# Shaping a nanobody against a Rap1a domain protein

Target sequence: MAVTGLAICPQVSLAEGFTGKDFSAWPVESQDSFIQTSVTMAGVVLTQLQPEKSTCIDKWYIGEGRRAERDAYIRETIIAYSNFHPSGTLLAILVEACGSLK

Starting nanobody sequence: QVQLQESGGGSVQAGGSLRLSCVASGSNFVIIEADWYRQAPGKQRELVAGITYGGNTNYGDFVKGRFTISRDNAKNTVYLQMDSLKPEDTAVYYCAALIMEEGRGVNDYWGHGTQVTVSS

Predicted structure:
Amino acid sequence: MAVTGLAICPQVSLAEGFTGKDFSAWPVESQDSFIQTSVTMAGVVLTQLQPEKSTCIDKWYIGEGRRAERDAYIRETIIAYSNFHPSGTLLAILVEACGSLK
Amino acid sequence: QVQLQESGGGSVQAGGSLRLSCVASGSNFVIIEADWYRQAPGKQRELVAGITYGGNTNYGDFVKGRFTISRDNAKNTVYLQMDSLKPEDTAVYYCAALIMEEGRGVNDYWGHGTQVTVSS
Repeated sequence: MAVTGLAICPQVSLAEGFTGKDFSAWPVESQDSFIQTSVTMAGVVLTQLQPEKSTCIDKWYIGEGRRAERDAYIRETIIAYSNFHPSGTLLAILVEACGSLK
Repeated sequence: QVQLQESGGGSVQAGGSLRLSCVASGSNFVIIEADWYRQAPGKQRELVAGITYGGNTNYGDFVKGRFTISRDNAKNTVYLQMDSLKPEDTAVYYCAALIMEEGRGVNDYWGHGTQVTVSS
């Protein structure tokens, strides 16, 4: 029988969550886009709340030509924390680099 | 869910020392950042010290080198060593932590507080 039951969101992915394991299965270009977009969003949000931290993130991520090094470190760390949400792992990295973002 | 439990509070004479502990318990979590706050009666809560996963620390200005925050990641425990205590340090001390958890993302957790009383 070839009946494909179209379950409209049969997988409540929110319960299982997006993880480093899921991230690791993405094409490298998608991994790169996630990292860049996520760091950029953190900087944008912080411009209004803690501008000095936004400046720190920009310097850390792009400064002194270190973008490729930072991308590799973020990617490797997200993959190492395979059971955790990549945004949480990224937040931990930014807090380590620039101090509390609260 | 993660729970934070403080211990080590109590009464001490001025000039004395206390060591506070905050134990995080739960399954599959990482403490991104942990902090000690304090609140004295009639005053606003203030940051005492903070520590990141990798051990970078920061302190409130009033600490002036008297307190040291540290952490043992293997035991999921954060410490506050409090030396040269003054009556002005009398307060309820709270442990707070930003924690990422498997299945729950990132959340902010608070302990119930422990009383520190410093007598003249």

The target is a Rap1a immunity protein domain-containing protein from Rhodobacterales. The site combines helical residues, including Leu91, Ala92, Val95 and Glu96, with loop residues such as Tyr81, Asn83, Phe84, Ser100 and Lys102. The binder reaches it with all three of its variable loops, CDR1, CDR2 and CDR3. Numbering runs sequentially along each chain and follows no antibody scheme.

Every structure and binding effect here comes from computer modelling, with nothing measured. Each mutant is made from, and compared with, the working design, meaning the best one so far.

## Tyr53Lys + Leu98Val

True or false: Tyr53Lys + Leu98Val makes the nanobody a weaker binder.

Prediction: False; binding barely shifts. In CDR2, Lys53 only brushes target Tyr81 and Glu96, as the tyrosine does. In CDR3, Val98 rests against target Lys102, which the leucine merely grazes. Binder Ile32 gains contact with target Leu91, while binder Asp108 loses its salt bridge to Lys102. These shifts may cancel, and neither change is kept.

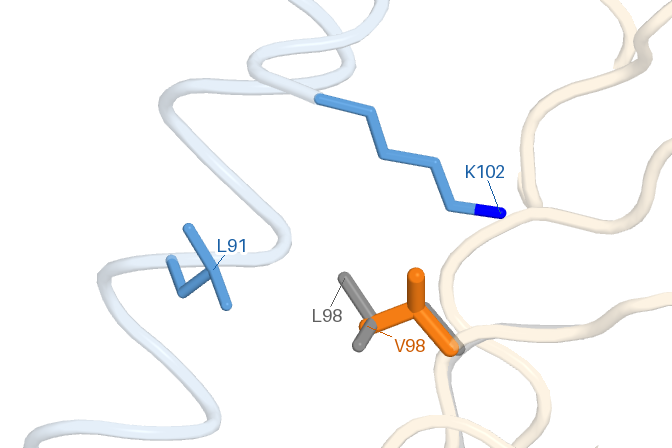
Leu98Val near target Leu91 and Lys102, with the old side chain gray, the new one orange and target residues blue. Dashes in these pictures mark polar contacts in a single prediction; the text follows the consensus of the predictions, so the two can differ.

## Thr52Ser + Glu102Trp

Thr52Ser + Glu102Trp: good idea or bad idea for binding?

Prediction: Bad idea; binding drops sharply. In the working design, Thr52 of CDR2 lies against target Val95 and hydrogen-bonds to Glu96, while Glu102 of CDR3 leans on target Asn83. Serine gives up a methyl group, and tryptophan brings a bulky ring to a polar spot. Either could be responsible, but the mutant yields no reliable complex to inspect.

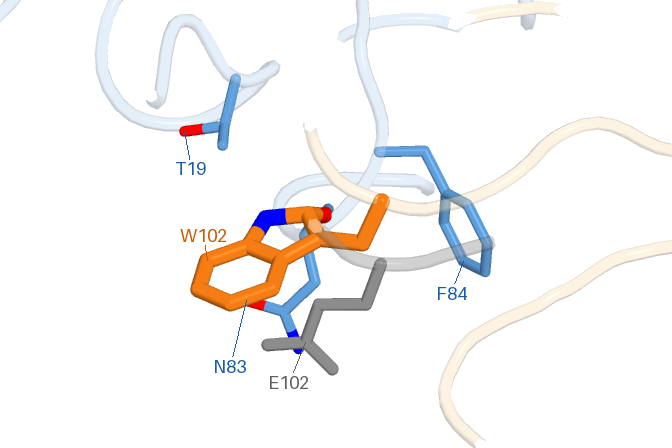
Glu102Trp with target Thr19, Asn83 and Phe84.

## Asp35Glu + Thr52Ile + Asp108Asn

Is binding better after Asp35Glu + Thr52Ile + Asp108Asn, or not?

Prediction: Not. It's worse. Glu35 in CDR1 preserves the salt bridge to target Lys102, but neutral Asn108 in CDR3 trades its own bridge for a hydrogen bond. Ile52 still covers target Val95 yet has no hydroxyl for Glu96, and binder Asn56 loses its bond to the Glu96 backbone. The weakened polar network probably accounts for the decline.

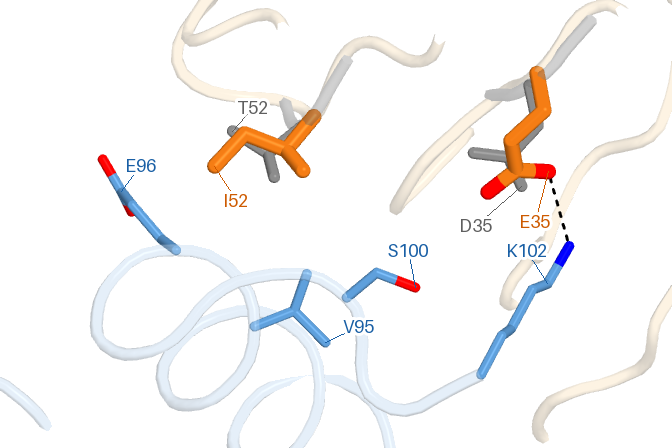
Thr52Ile and Asp35Glu with target Val95, Glu96, Ser100 and Lys102.

## Val30Ile + Glu33Tyr + Asn107Asp

Does Val30Ile + Glu33Tyr + Asn107Asp render the binder less effective?

Prediction: No; about equally effective. In CDR1, the longer Ile30 reaches target Tyr81 as well as Phe84. Tyr33 settles against target Val95 and Ser100, giving up the glutamate's hydrogen bond to Ser100 and its contact with Lys102. Position 107 in CDR3 has no lasting contact either way. Added packing seems to offset the polar loss, and the working design stays.

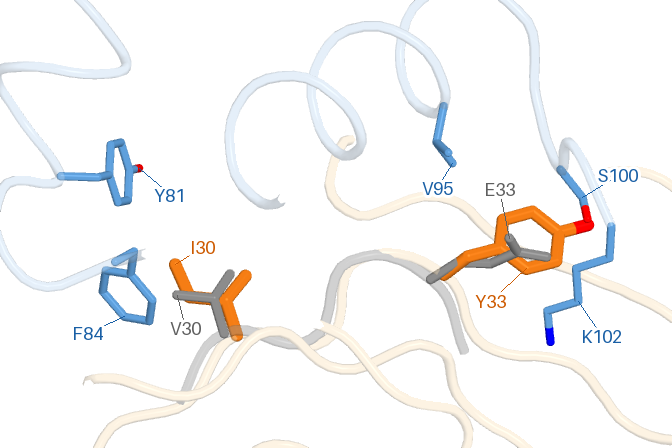
Glu33Tyr and Val30Ile with target Tyr81, Phe84, Val95, Ser100 and Lys102.

## Tyr53Gly

True or false: Tyr53Gly makes the nanobody a weaker binder.

Prediction: False; it becomes stronger. The tyrosine only skims target Tyr81 and Glu96, and glycine retains just a faint touch on Glu96, so no new contact explains the gain. Glycine allows backbone angles that other residues resist, which may help CDR2 settle against the helix. Gly53 joins the working design.

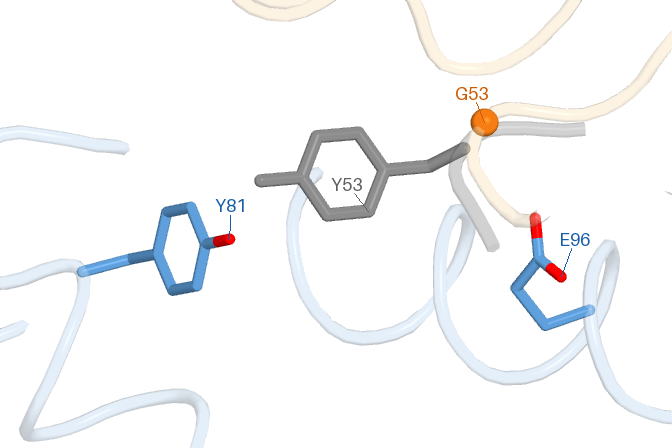
Tyr53Gly beside target Tyr81 and Glu96.

## Val30Lys + Thr52Val + Gly54Phe

Val30Lys + Thr52Val + Gly54Phe: good idea or bad idea for binding?

Prediction: Bad idea; affinity falls. Lys30 lies on target Tyr81 and Phe84 much as valine does. Val52 matches threonine's shape and stays on target Val95, but cannot hydrogen-bond to Glu96. Phe54 presses against Glu96 without the backbone hydrogen bond that Gly54 makes. Surrounding that carboxylate with greasy groups in place of donors is the likely cost.

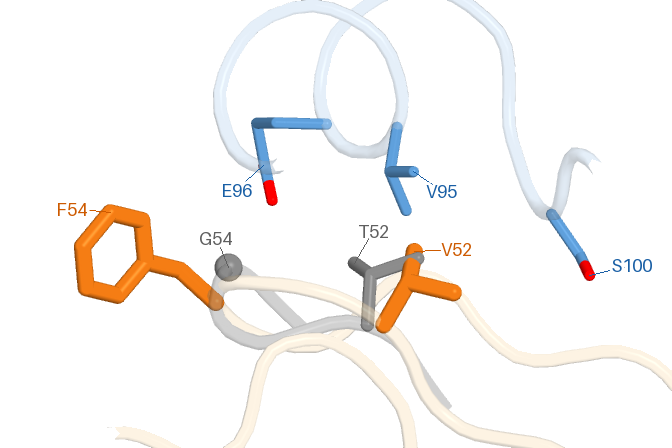
Thr52Val and Gly54Phe with target Val95, Glu96 and Ser100.

## Asn56Arg + Gly103Tyr

Is binding better after Asn56Arg + Gly103Tyr, or not?

Prediction: Better, yes. In CDR2, Asn56 bonds to the backbone of target Glu96, whereas the longer Arg56 bonds to that of Ala97 and lies along Cys98 and Gly99. Arginine suits the exposed carbonyls at a helix end. In CDR3, Gly103 hardly meets target Glu16, but Tyr103 sits against Thr19 and Asn83 and hydrogen-bonds to Asn83, including backbone to backbone. Both changes extend the interface, so the credit cannot be divided, and both are carried forward.

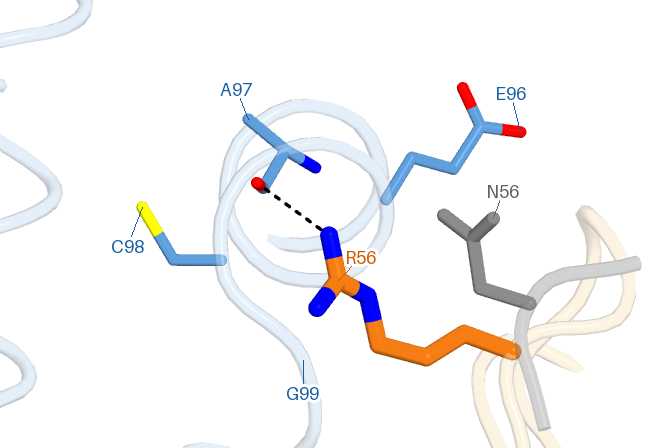
Asn56Arg with target Glu96, Ala97, Cys98 and Gly99.

## Gly53Leu + Leu98Pro + Tyr103Asp

Does Gly53Leu + Leu98Pro + Tyr103Asp render the binder less effective?

Prediction: Yes, much less effective. Asp103 loses the tyrosine's packing and hydrogen bonds at target Asn83 and hovers near the acidic Glu16, while binder Glu102 also loses a bond to Asn83. Leu53 restores bulk with little contact to show for it. Pro98 meets target Lys102 but may distort the base of CDR3. All three could contribute.

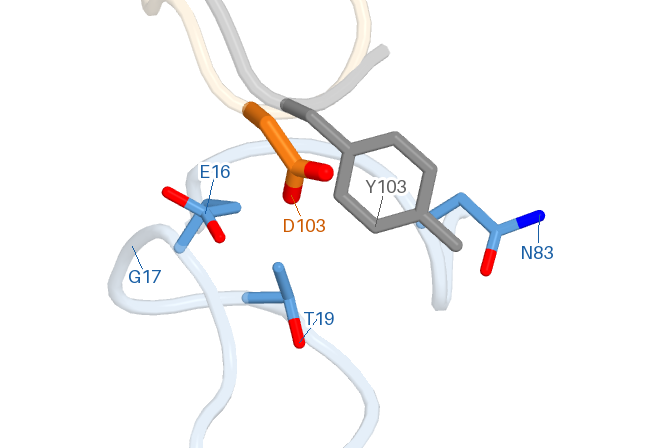
Tyr103Asp with target Glu16, Gly17, Thr19 and Asn83.

## Asp108Glu

True or false: Asp108Glu makes the nanobody a weaker binder.

Prediction: False; binding stays much the same. Asp108 is only loosely in touch with target Lys102 at this stage, and the longer glutamate forms a salt bridge. That brings no clear reward, perhaps because binder Asp35 already pairs with the lysine. Aspartate stays.

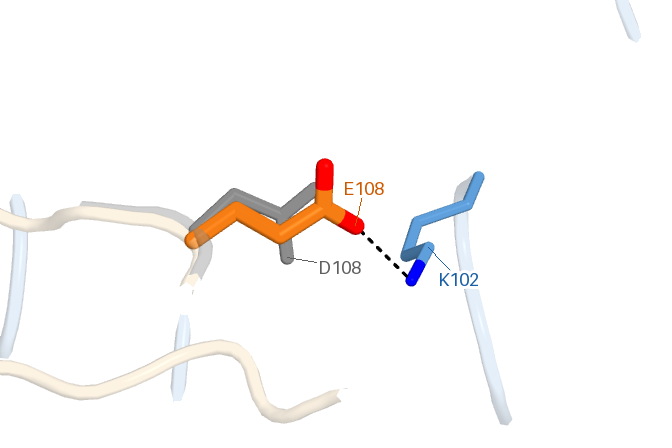
Asp108Glu beside target Lys102.

## Val30Tyr

Val30Tyr: good idea or bad idea for binding?

Prediction: Neither, really. Binding holds steady. Valine fits against target Tyr81 and Phe84, while tyrosine spreads lighter contact over those rings, Ala92 and Glu96. Binder Ile32 also picks up target Leu91. A broader, looser fit appears to be an even trade, and the change is not adopted here.

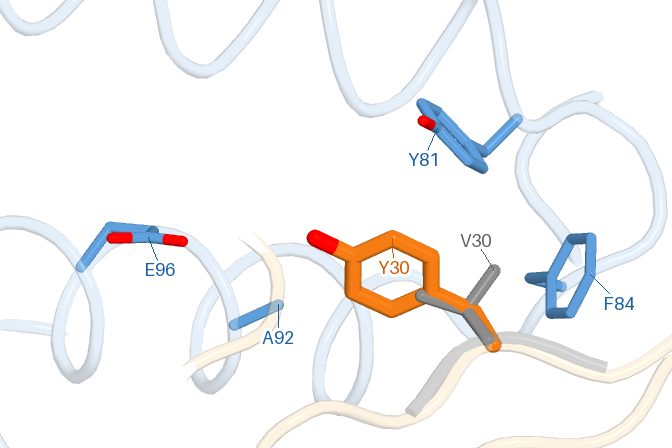
Val30Tyr with target Tyr81, Phe84, Ala92 and Glu96.

## Glu102Asp

Is binding better after Glu102Asp, or not?

Prediction: No, it's worse. Binder Glu102 hydrogen-bonds to target Asn83 and rests on both Asn83 and Phe84. Aspartate has the same charge but is one carbon shorter, and it scarcely reaches either residue. Length evidently matters at this position.

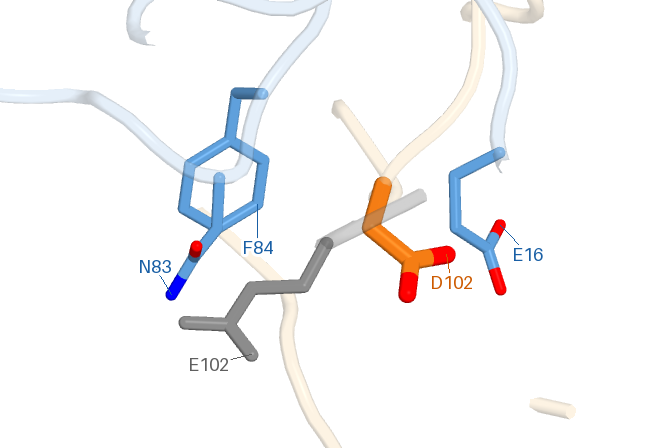
Glu102Asp with target Glu16, Asn83 and Phe84.

## Val30Tyr + Gly54Lys + Asn107Thr

Does Val30Tyr + Gly54Lys + Asn107Thr render the binder less effective?

Prediction: No, more effective. Gly54 has only slight contact with target Glu96 by now, whereas Lys54 lies against it and donates a backbone hydrogen bond. Binder Gly53 and Arg56 gain bonds to Glu96 too. Tyr30 again makes light contacts, and Thr107, like the asparagine, has no steady partner. Since Val30Tyr alone is neutral, the tighter CDR2 grip is the likeliest cause, though Lys54 is never tested alone. All three changes enter the working design.

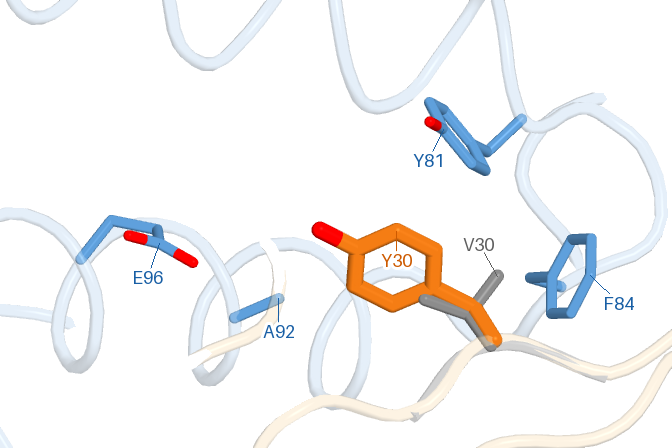
Val30Tyr, one of this mutant's changes, with target Tyr81, Phe84, Ala92 and Glu96.

## Asn28Ser

True or false: Asn28Ser makes the nanobody a weaker binder.

Prediction: False; binding hardly moves. Either residue at this edge of CDR1 just grazes target Phe84. Elsewhere, binder Glu33 gains a salt bridge to target Lys102 and binder Tyr103 meets target Ala15, without clear benefit. Asn28 stays.

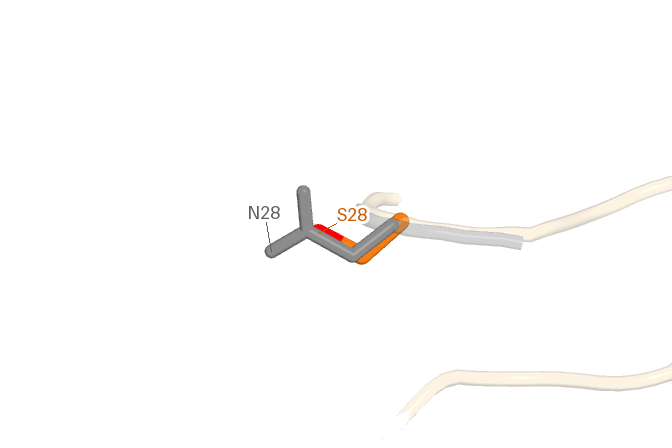
Asn28Ser, with no target residue close enough to be drawn.

## Ile32Tyr + Asp108Gln

Ile32Tyr + Asp108Gln: good idea or bad idea for binding?

Prediction: Bad idea; binding falls steeply. In the working design, Ile32 of CDR1 fits against target Ala92 and Val95, and Asp108 forms a salt bridge with target Lys102. Tyrosine may be too large for that hydrophobic spot, and glutamine removes the charge. No dependable bound structure emerges, so both explanations remain tentative.

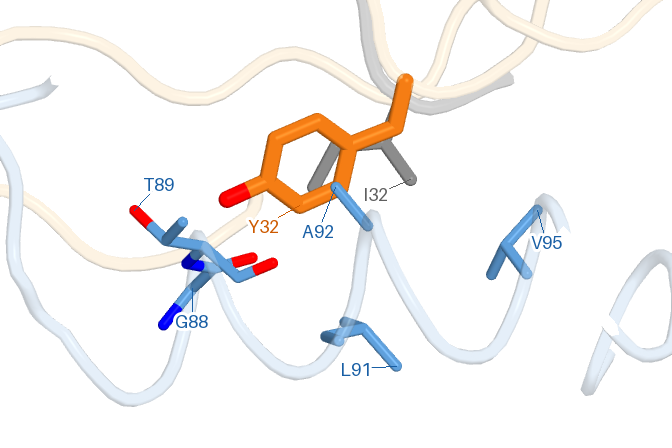
Ile32Tyr with target Gly88, Thr89, Leu91, Ala92 and Val95.

## Gly53Ser

Is binding better after Gly53Ser, or not?

Prediction: Not. It's weaker. Gly53 now hydrogen-bonds through its backbone to target Glu96, and serine leaves only a glancing contact. That even so small a side chain costs something supports the idea that this turn needs glycine's freedom.

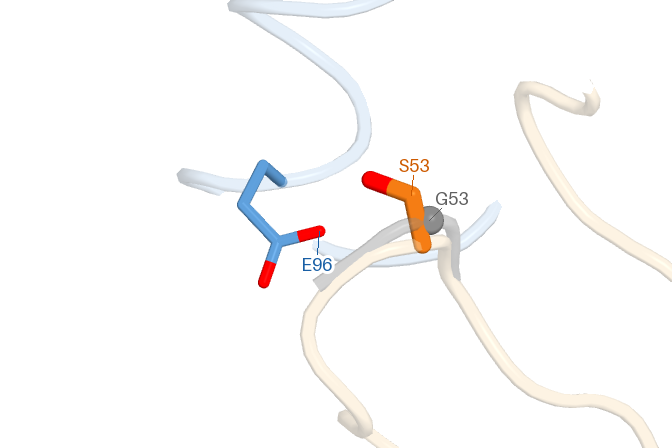
Gly53Ser beside target Glu96.

## Glu102Arg

Does Glu102Arg render the binder less effective?

Prediction: Yes, less effective. Arg102 holds on to target Asn83 but leaves Phe84. Binder Tyr103 loses target Thr19 and its backbone bond with Asn83, and binder Met100 loses target Tyr81. Closer packing by binder Tyr30 does not compensate. The longer, oppositely charged side chain seems to unsettle its CDR3 neighbors.

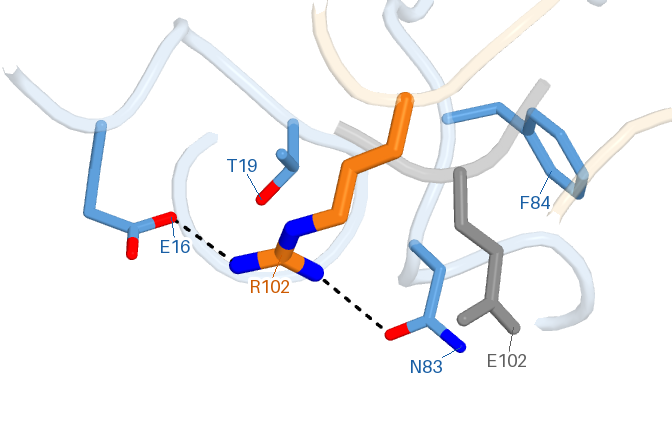
Glu102Arg with target Glu16, Thr19, Asn83 and Phe84.

## Tyr30Gly + Ile32Pro + Asp108Ser

True or false: Tyr30Gly + Ile32Pro + Asp108Ser makes the nanobody a weaker binder.

Prediction: True; it becomes far weaker. Gly30 retains only a trace of contact with target Phe84. Pro32 keeps target Ala92 but loses Val95, and may constrain CDR1. Ser108 gives up the salt bridge to target Lys102. Losses in all three loops, including binder Arg56 leaving target Gly99, probably add up.

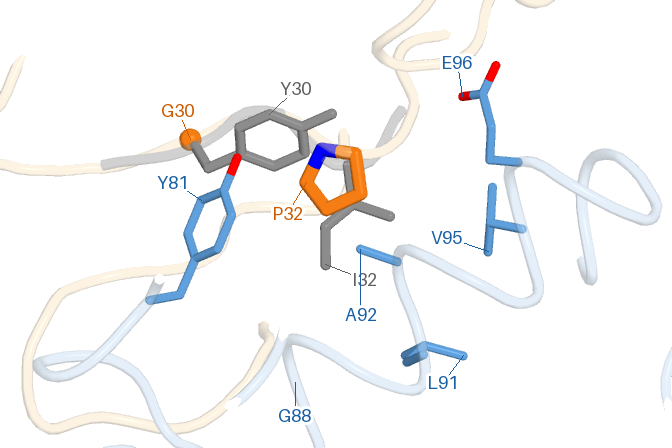
Ile32Pro and Tyr30Gly with target Tyr81, Gly88, Leu91, Ala92, Val95 and Glu96.

## Thr52Ala + Arg104Phe

Thr52Ala + Arg104Phe: good idea or bad idea for binding?

Prediction: Bad idea; binding drops. Ala52 loses both the packing on target Val95 and the hydrogen bond to Glu96. Binder Arg56 also loses its bond to the Glu96 backbone, and binder Tyr103 slips off target Thr19. Position 104 in CDR3 merely swaps a faint touch on target His85 for one on Ala15, making threonine's removal the likelier cause.

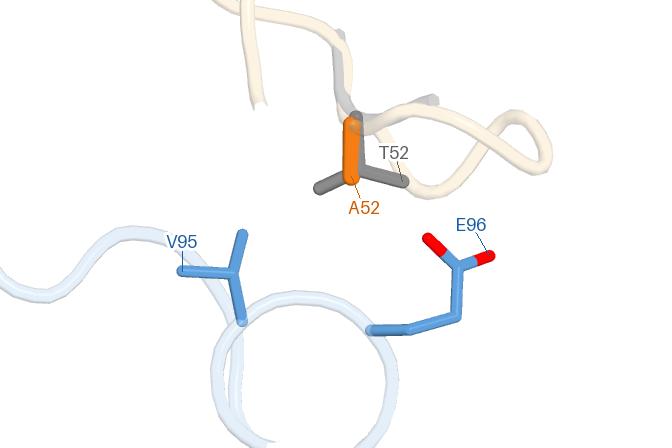
Thr52Ala with target Val95 and Glu96.

## The final design

The best design overall carries Val30Tyr + Tyr53Gly + Gly54Lys + Asn56Arg + Gly103Tyr + Asn107Thr. It is predicted to bind far better than the starting nanobody, with a confidently modelled interface.

Final sequence: QVQLQESGGGSVQAGGSLRLSCVASGSNFYIIEADWYRQAPGKQRELVAGITGKGRTNYGDFVKGRFTISRDNAKNTVYLQMDSLKPEDTAVYYCAALIMEEYRGVTDYWGHGTQVTVSS

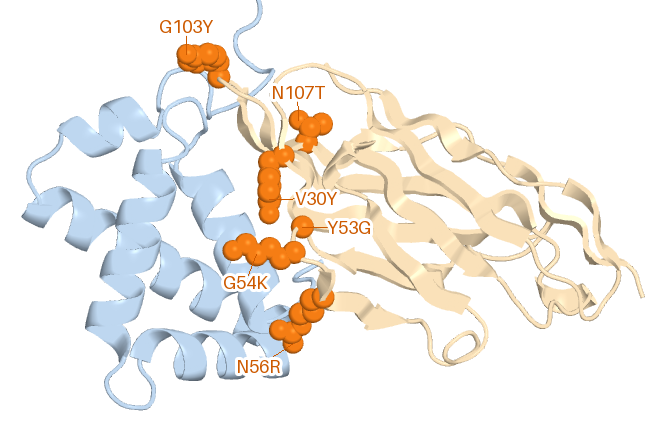
The whole final complex, with the target pale blue, the binder pale orange and side chains that differ from the start as orange spheres.

## What does this target want from a binder?

The predictions favor a CDR2 that surrounds target Glu96 with hydrogen bonds. Binder Thr52 supplies a hydroxyl while packing on Val95, Gly53 and Lys54 offer backbone donors, and Arg56 reaches the helix end. Every mutant that replaces Thr52 fares worse, though each carries other changes too.

On the target's hydrophobic surface, they favor aliphatic side chains: binder Ile32 on Ala92 and Val95, Met100 on Tyr81, Phe84, Gly88 and Thr89, and Val106 on Leu91. Around target Asn83, they favor glutamate at binder position 102 beside Tyr103. Binder Asp35 and Asp108 pair with target Lys102, although making or losing the bridge from position 108 does not always matter.

Binder positions 28, 30 and 107 appear more forgiving. The predictions argue against a side chain at 53 and against shortening or reversing the charge of Glu102. Less certainly, they also discourage tyrosine or proline at 32, aspartate at 103, and trading hydrogen bonds to target Glu96 for hydrophobic contact.